A tryptophan, with the largest aromatic side chain a protein can offer, sits on a strand of our target, a YbjN domain-containing protein from Nevskiaceae.

Target sequence, possibly one domain of the protein: MTATELLNSLSPDDVAEALRKAGYRASLGDTPSGPQIQSAAQGLGFFVAFGNELPSEVGRYADFSFHCWIAIEGSLPAGLIEGWNEGKRFARLFRRNQLLVLTMDVLVAGGVAPGNLQAQIEIWDRVIQDFLHHLKRPVSNSASSNASHGAPEAAPASAASA

Starting nanobody (VHH): EVQLQESGGGLVQAGGSLRLSCAASGSLSGIDSMGWYRQAPGKQREVVAVITSFGLEVYVDSVKGRFTISRDNAKNTVYLQMNSLKPEDTAVYYCNVDYPDSDRPSEWGKGTLVTVSS

A model of the two together, with the target as the first chain:
Amino acid sequence: MTATELLNSLSPDDVAEALRKAGYRASLGDTPSGPQIQSAAQGLGFFVAFGNELPSEVGRYADFSFHCWIAIEGSLPAGLIEGWNEGKRFARLFRRNQLLVLTMDVLVAGGVAPGNLQAQIEIWDRVIQDFLHHLKRPVSNSASSNASHGAPEAAPASAASA
Amino acid sequence: EVQLQESGGGLVQAGGSLRLSCAASGSLSGIDSMGWYRQAPGKQREVVAVITSFGLEVYVDSVKGRFTISRDNAKNTVYLQMNSLKPEDTAVYYCNVDYPDSDRPSEWGKGTLVTVSS
Repeated sequence: MTATELLNSLSPDDVAEALRKAGYRASLGDTPSGPQIQSAAQGLGFFVAFGNELPSEVGRYADFSFHCWIAIEGSLPAGLIEGWNEGKRFARLFRRNQLLVLTMDVLVAGGVAPGNLQAQIEIWDRVIQDFLHHLKRPVSNSASSNASHGAPEAAPASAASA
Repeated sequence: EVQLQESGGGLVQAGGSLRLSCAASGSLSGIDSMGWYRQAPGKQREVVAVITSFGLEVYVDSVKGRFTISRDNAKNTVYLQMNSLKPEDTAVYYCNVDYPDSDRPSEWGKGTLVTVSS
């Protein structure tokens, strides 16, 4: 590439290769919901799902998303999800049944520089790191961050038993 | 309109093993994930393990390293291999399927009892 060539779409192979170049394992497969890539970062499994397929180019997508799912044991600490969404950028956190779901969307429609995909992967790695720290911190009651001083590390929810 | 049939529950001594199976039949298109939940007497139903359509496995911390979820797509069956069982694993275990569309409610089996004696 000699100039600013823009990426307006990506194939699942493009994303899988970018993950591999960044040092992640990437297992690409087809599912009833479309192509997906299975991977892991820092001991957490994650997957990539693809969004809007271009009508004129089969197998090319305008967007994709990173997803990390965590099983909730017992009750979620009050304010865990709200604290993430209020205090963190790039990825949203929500509950789906007894799963805690972290999702980061990536759009390339309209064009991005070739290095953008690597930058998105770096952001996702940082998001996972922050998420692990967020899960290990004692979560204050909804009104105060100092309420649970000295609380021990917990799984996705700080309440261990019912 | 999915029908779920659990099997494999029973009585086992602590340290023992059991394998649960859940066969899904009916309208299977659109299933996003299959999983196992459990409910002990007087407690809320809670997740044990979930496996996505692509094979990503998610476990609650209390069973990691002891339980393994797996899926046979050809048979539309999900399995839960339970090793190193403890009395606190005693519960009714429910099979679950979930859908990507948030308007479609999850489907549940009738449950299979697992009793772990000390």

That tryptophan is the target's W69. Numbering runs sequentially along each chain, rather than by an antibody scheme. Nothing here was measured: both structures and outcomes are computed predictions.

Each candidate makes replacements in the baseline, the best nanobody so far. CDR1, CDR2 and CDR3 are its binding loops.

## S33L and F54Y

Problem: The starting nanobody has no reliable placement on the target. What do S33L in CDR1 and F54Y in CDR2 do?

Solution: Predicted binding is weaker. The placement remains uncertain, so contacts cannot explain why.

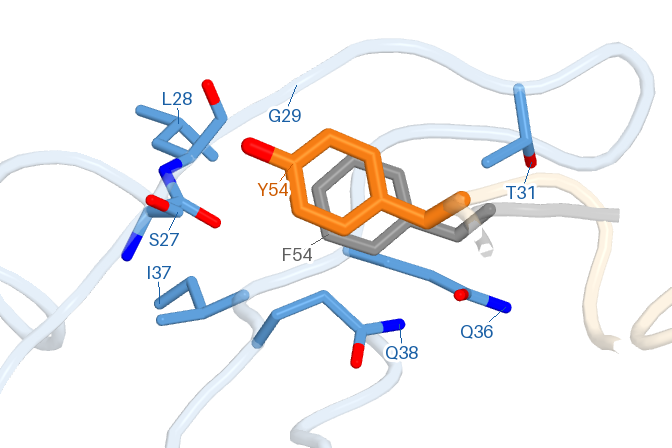
F54Y near target T31, Q36 and Q38, with the old side chain gray, the new one orange and target residues blue. Throughout, dashed lines are the polar contacts of just the one model drawn; some don't hold up in repeat predictions, and the text doesn't count them.

## L56F

Problem: With no trustworthy contacts to go on, what should we expect from L56F in CDR2?

Solution: A large predicted gain makes this the baseline. The nanobody now docks convincingly, with F56 against target Q38, G45, F46 and F47. A flat ring probably covers this strand surface better than branched leucine.

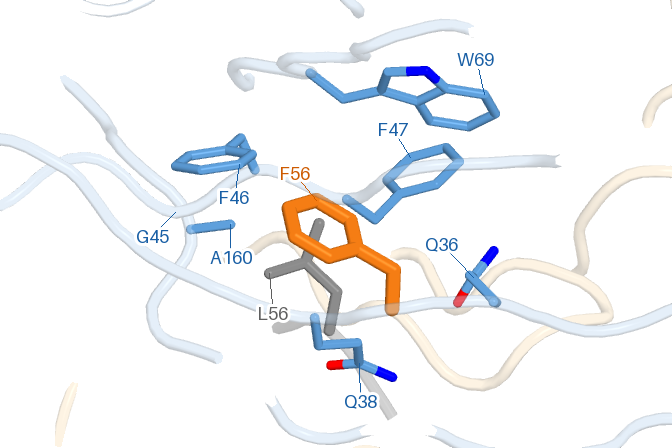
L56F beside target Q38, G45, F46 and F47.

## P100E

Problem: P100 in CDR3 only grazes target R96. Does P100E suit that positive neighbor?

Solution: The modelled interaction gets weaker. Glutamate finds no steady partner, and the binder's Y99 loses its backbone hydrogen bond to R96. Proline may help shape the loop in this baseline.

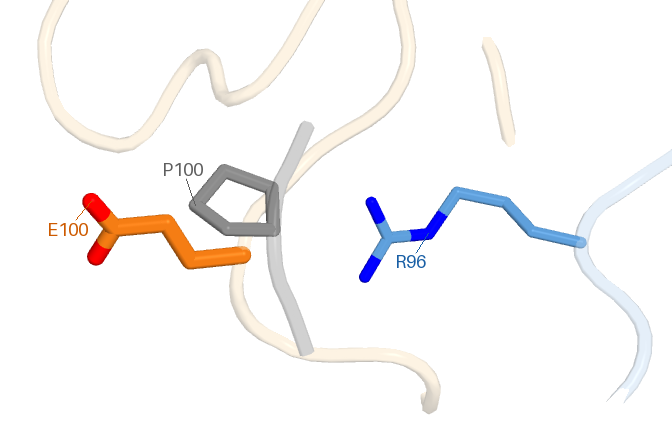
P100E beside target R96.

## F54H

Problem: F54 in CDR2 rests against target T31, S33, G34 and Q36. How does the more polar F54H fare?

Solution: It is predicted to weaken binding. Histidine hydrogen-bonds to target Q36 and the backbone of S33 and G34, but these bonds may not repay the cost of shedding water.

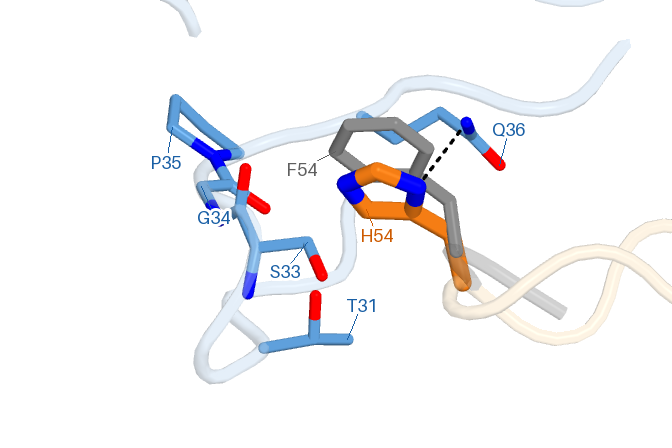
F54H among target T31, S33, G34 and Q36.

## T52I and F54R

Problem: In CDR2, T52 touches target W69, while F54 lies along the loop around target S33. What happens with T52I and F54R?

Solution: The result is a predicted loss. I52 adds target F47 and R54 bonds to the target's S33 backbone, but binder S33 leaves W69 and binder G55 loses its backbone hydrogen bond to target Q38. Those losses may outweigh the additions.

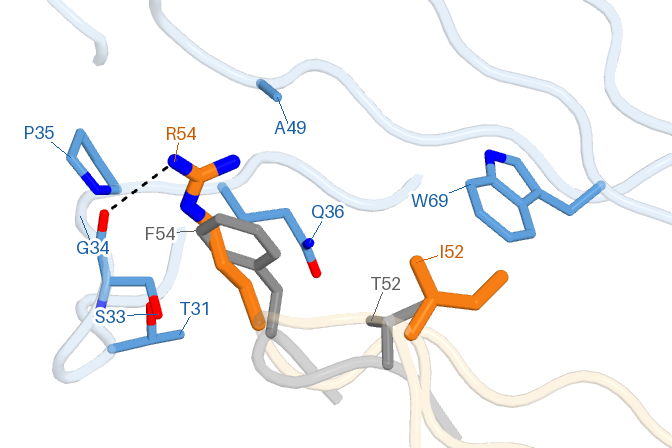
T52I and F54R near target S33, Q36, A49 and W69.

## F56I and Y59F

Problem: F56 covers the patch around target F47, and Y59 brushes target A71. What follows from F56I and Y59F in CDR2?

Solution: Predicted binding is far weaker, and the docking becomes uncertain. Losing the ring at 56 is the likely cause, though Y59F could contribute.

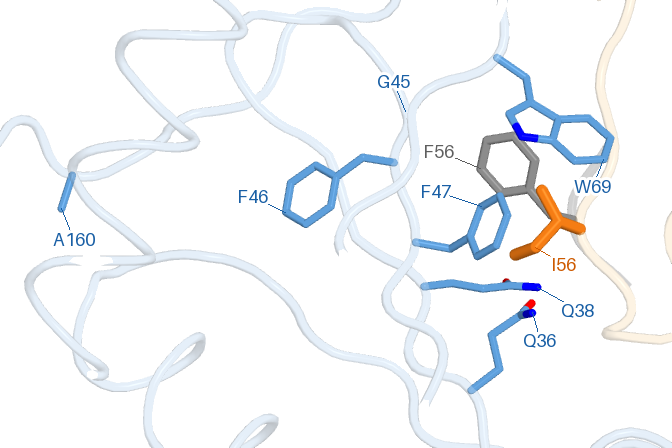
F56I beside target Q38, G45, F46 and F47.

## F56L and D98G

Problem: F56L restores leucine beside target F47. D98G replaces a CDR3 aspartate that forms a salt bridge with target R96 and a hydrogen bond with N97. How does the pair do?

Solution: This candidate is much less likely to bind, by the model. L56 keeps target Q38 and F47 but misses G45 and F46, while G98 holds nothing steadily. Both replacements plausibly hurt.

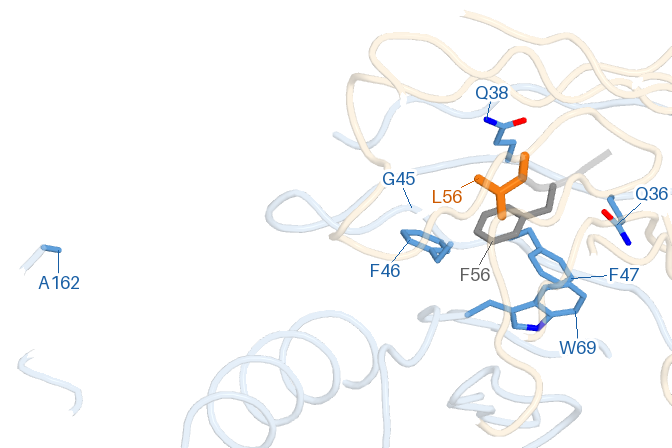
F56L near target Q38, G45, F46 and F47.

## V58I

Problem: V58 in CDR2 nestles against target W69, I70 and A71. What does the extra carbon of V58I do?

Solution: It weakens predicted binding. Contact with target I70 disappears, as does binder Y99's backbone bond to target R96. The space may be too snug for a longer branch.

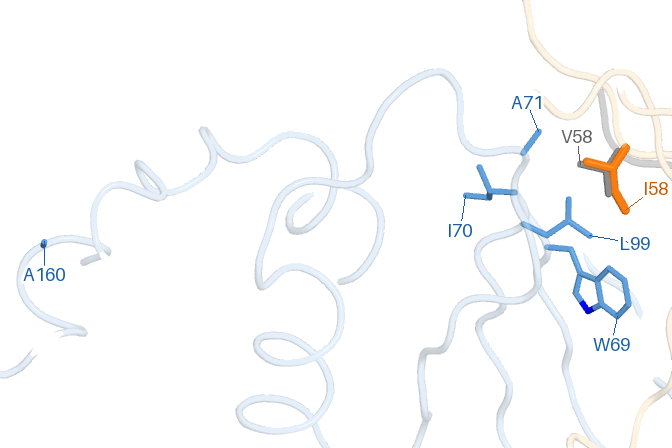
V58I beside target W69, I70 and A71.

## V58Y

Problem: How does V58Y fare, putting a ring where valine meets target W69, I70 and A71?

Solution: The predicted loss is large, and no dependable placement remains. Together with isoleucine's result, this suggests a size limit.

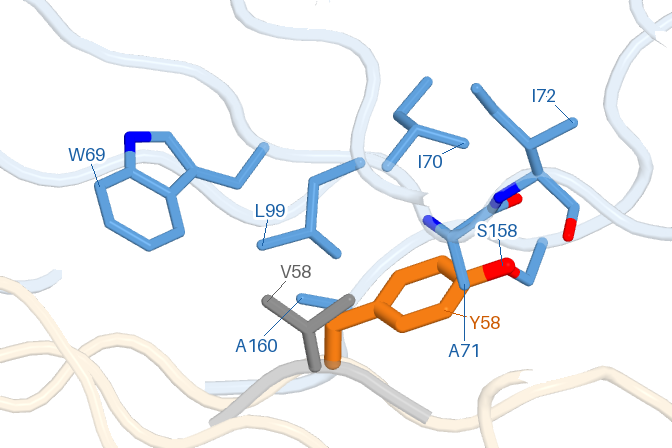
V58Y, overlaid on the baseline's pose, near target W69, I70 and A71.

## S33Y, F54H and P100E

Problem: The binder's S33 touches target W69, its F54 meets target T31, S33, G34 and Q36, and its P100 grazes R96. What comes of combining S33Y, F54H and P100E?

Solution: The modelled interaction gets much stronger, and all three enter the baseline. Y33 lies against target W69 and L99 and hydrogen-bonds to N97, which loses its bonds to binder D98 and S106. H54 reaches target F47 and A49, while E100 has no steady partner. Since F54H and P100E each lose alone, tyrosine's ring and hydroxyl are a plausible explanation, but the replacements may depend on one another.

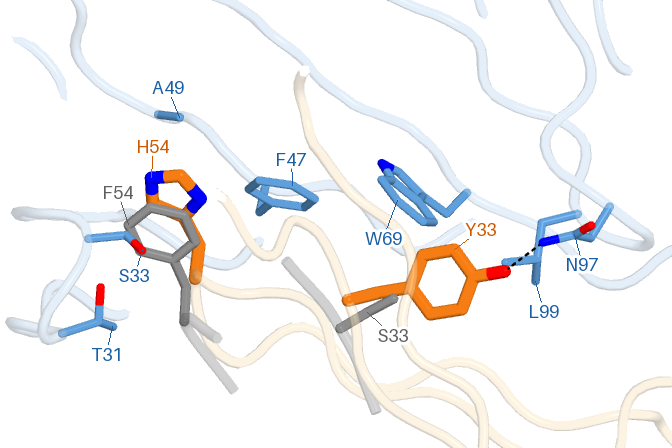
S33Y and F54H near target F47, A49, W69, N97 and L99.

## Y33L, S53N and Y99K

Problem: Y33 spans target W69, N97 and L99. S53 in CDR2 hydrogen-bonds to target T31 and S33, and Y99 in CDR3 bonds through its backbone to R96. What about Y33L, S53N and Y99K?

Solution: Predicted binding is weaker. L33 keeps the hydrophobic contacts but loses the N97 bond, N53 loses T31, and K99 only skims R96. New hydrogen bonds from the nanobody's framework apparently fail to compensate.

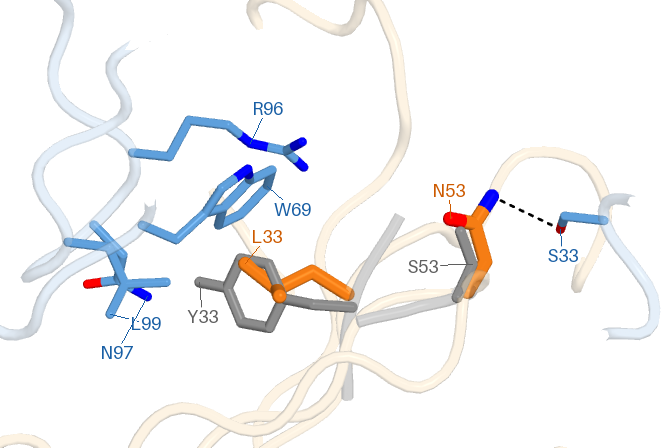
Y33L and S53N near target S33, W69, N97 and L99.

## D32L and Y99W

Problem: D32 in CDR1 touches target W69 and forms a salt bridge with R96, the partner of binder Y99's backbone. Which way do D32L and Y99W move things?

Solution: They bring a predicted gain and join the baseline. L32 leans on both W69 and R96, and W99 keeps the backbone bond. Nonpolar packing may be worth more here than the salt bridge, though neither replacement is tested alone.

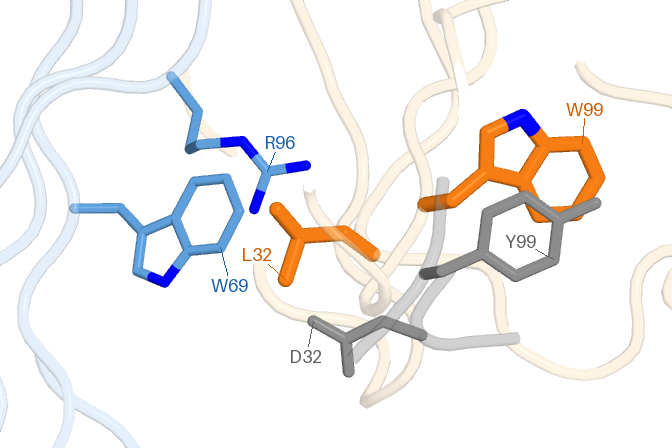
D32L and Y99W beside target W69 and R96.

## S53Y, V58W and Y59V

Problem: In CDR2, S53 bonds through its backbone to target S33, V58 fits against target W69, I70, A71 and L99, and Y59 brushes target A71 and A157. What do S53Y, V58W and Y59V do?

Solution: The modelled interaction gets far weaker. The nanobody shifts, and none of the new residues keeps a steady contact. Crowding at 58 would fit the earlier results.

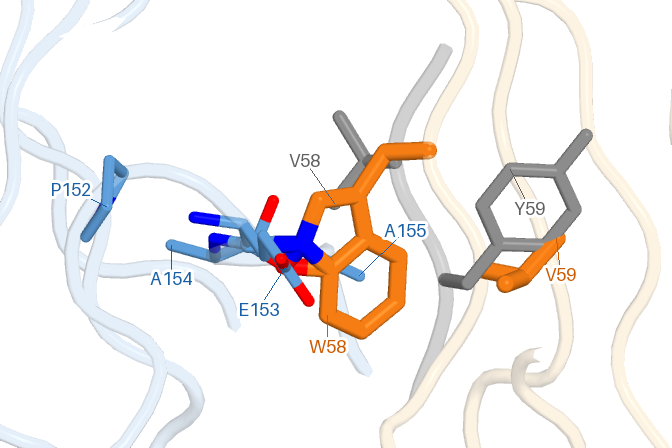
V58W and Y59V near target P152 through A155, with the baseline overlaid on the candidate's pose.

## G55N and S106F

Problem: G55 in CDR2 bonds through its backbone to target Q38, and S106 in CDR3 just reaches target N97. What is the effect of G55N and S106F?

Solution: Predicted binding is about unchanged, so the baseline stays. N55 keeps the bond and adds target T31, while F106 rests on N97. Binder Y37 loses its bond to the target's Q98 backbone, perhaps offsetting these additions.

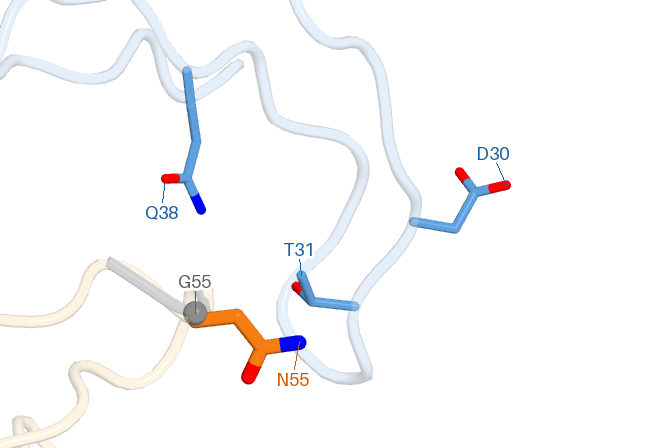
G55N beside target D30, T31 and Q38.

## H54N, F56V and V58F

Problem: H54 contacts target S33, Q36, F47 and A49. F56 covers target G45 through F47 and shares W69 with binder V58. How does CDR2 take H54N, F56V and V58F?

Solution: Binding is much less likely, by the model. N54 only grazes target T31, V56 retains just F47, and F58 loses I70 and A71. A ring at 58 seemingly cannot stand in for those removed.

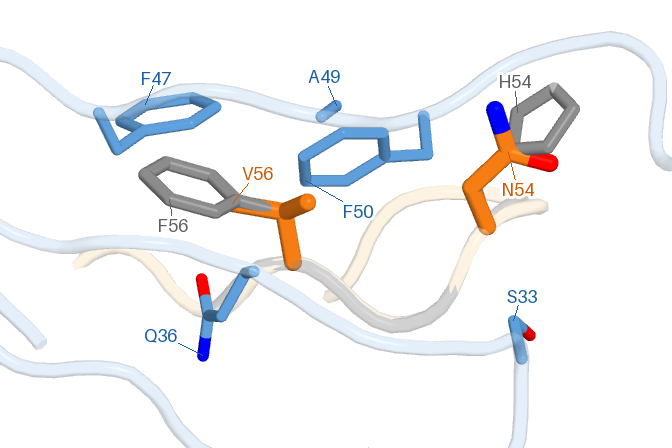
H54N and F56V near target Q36, F47 and A49, with the baseline overlaid on the candidate's pose.

## F56I and S102D

Problem: F56 sits against target G45, F46, F47 and W69, while S102 in CDR3 lightly touches target R96. What results from F56I with S102D?

Solution: The pair is predicted to weaken binding greatly. I56 reaches only target Q38 and F47, and D102 still hardly meets R96. The missing ring is again the likely reason.

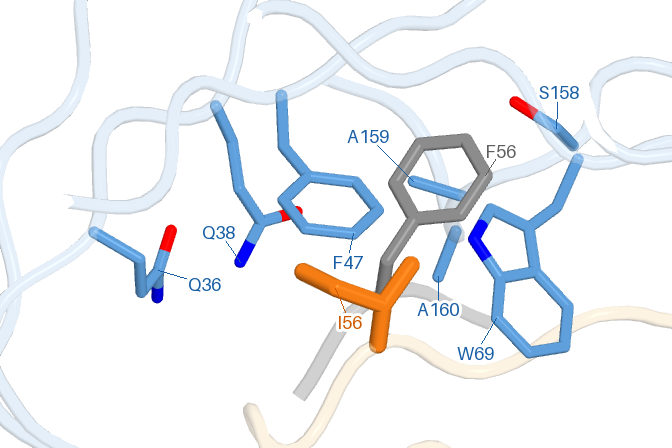
F56I near target Q38, F47 and W69.

## What this target wants

The best design carries D32L, S33Y, F54H, L56F, Y99W and P100E, and its predicted binding is far stronger than the starting nanobody's.

Its sequence: EVQLQESGGGLVQAGGSLRLSCAASGSLSGILYMGWYRQAPGKQREVVAVITSHGFEVYVDSVKGRFTISRDNAKNTVYLQMNSLKPEDTAVYYCNVDWEDSDRPSEWGKGTLVTVSS

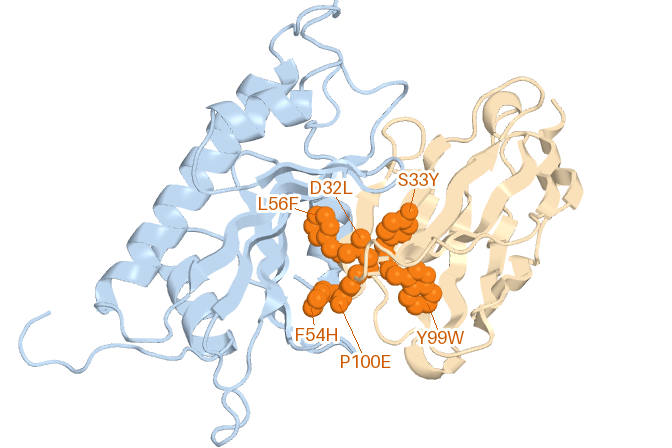
The final complex, with the target pale blue, the binder pale orange and side chains that differ from the start as orange spheres.

The predictions favor surrounding target W69 with binder residues 32, 33, 52, 56 and 58. The clearest preferences are phenylalanine at 56, covering target G45 through F47, and compact valine at 58. Leucine at 32, tyrosine at 33, histidine at 54 and tryptophan at 99 are supported only in combinations.

Around that core, the favored design keeps a salt bridge from binder D98 to target R96, plus backbone hydrogen bonds from binder 53, 55 and 99 to target S33, Q38 and R96, respectively.

The predictions argue against aliphatic side chains at 56, extra bulk at 58, and assuming that more hydrogen bonds must help.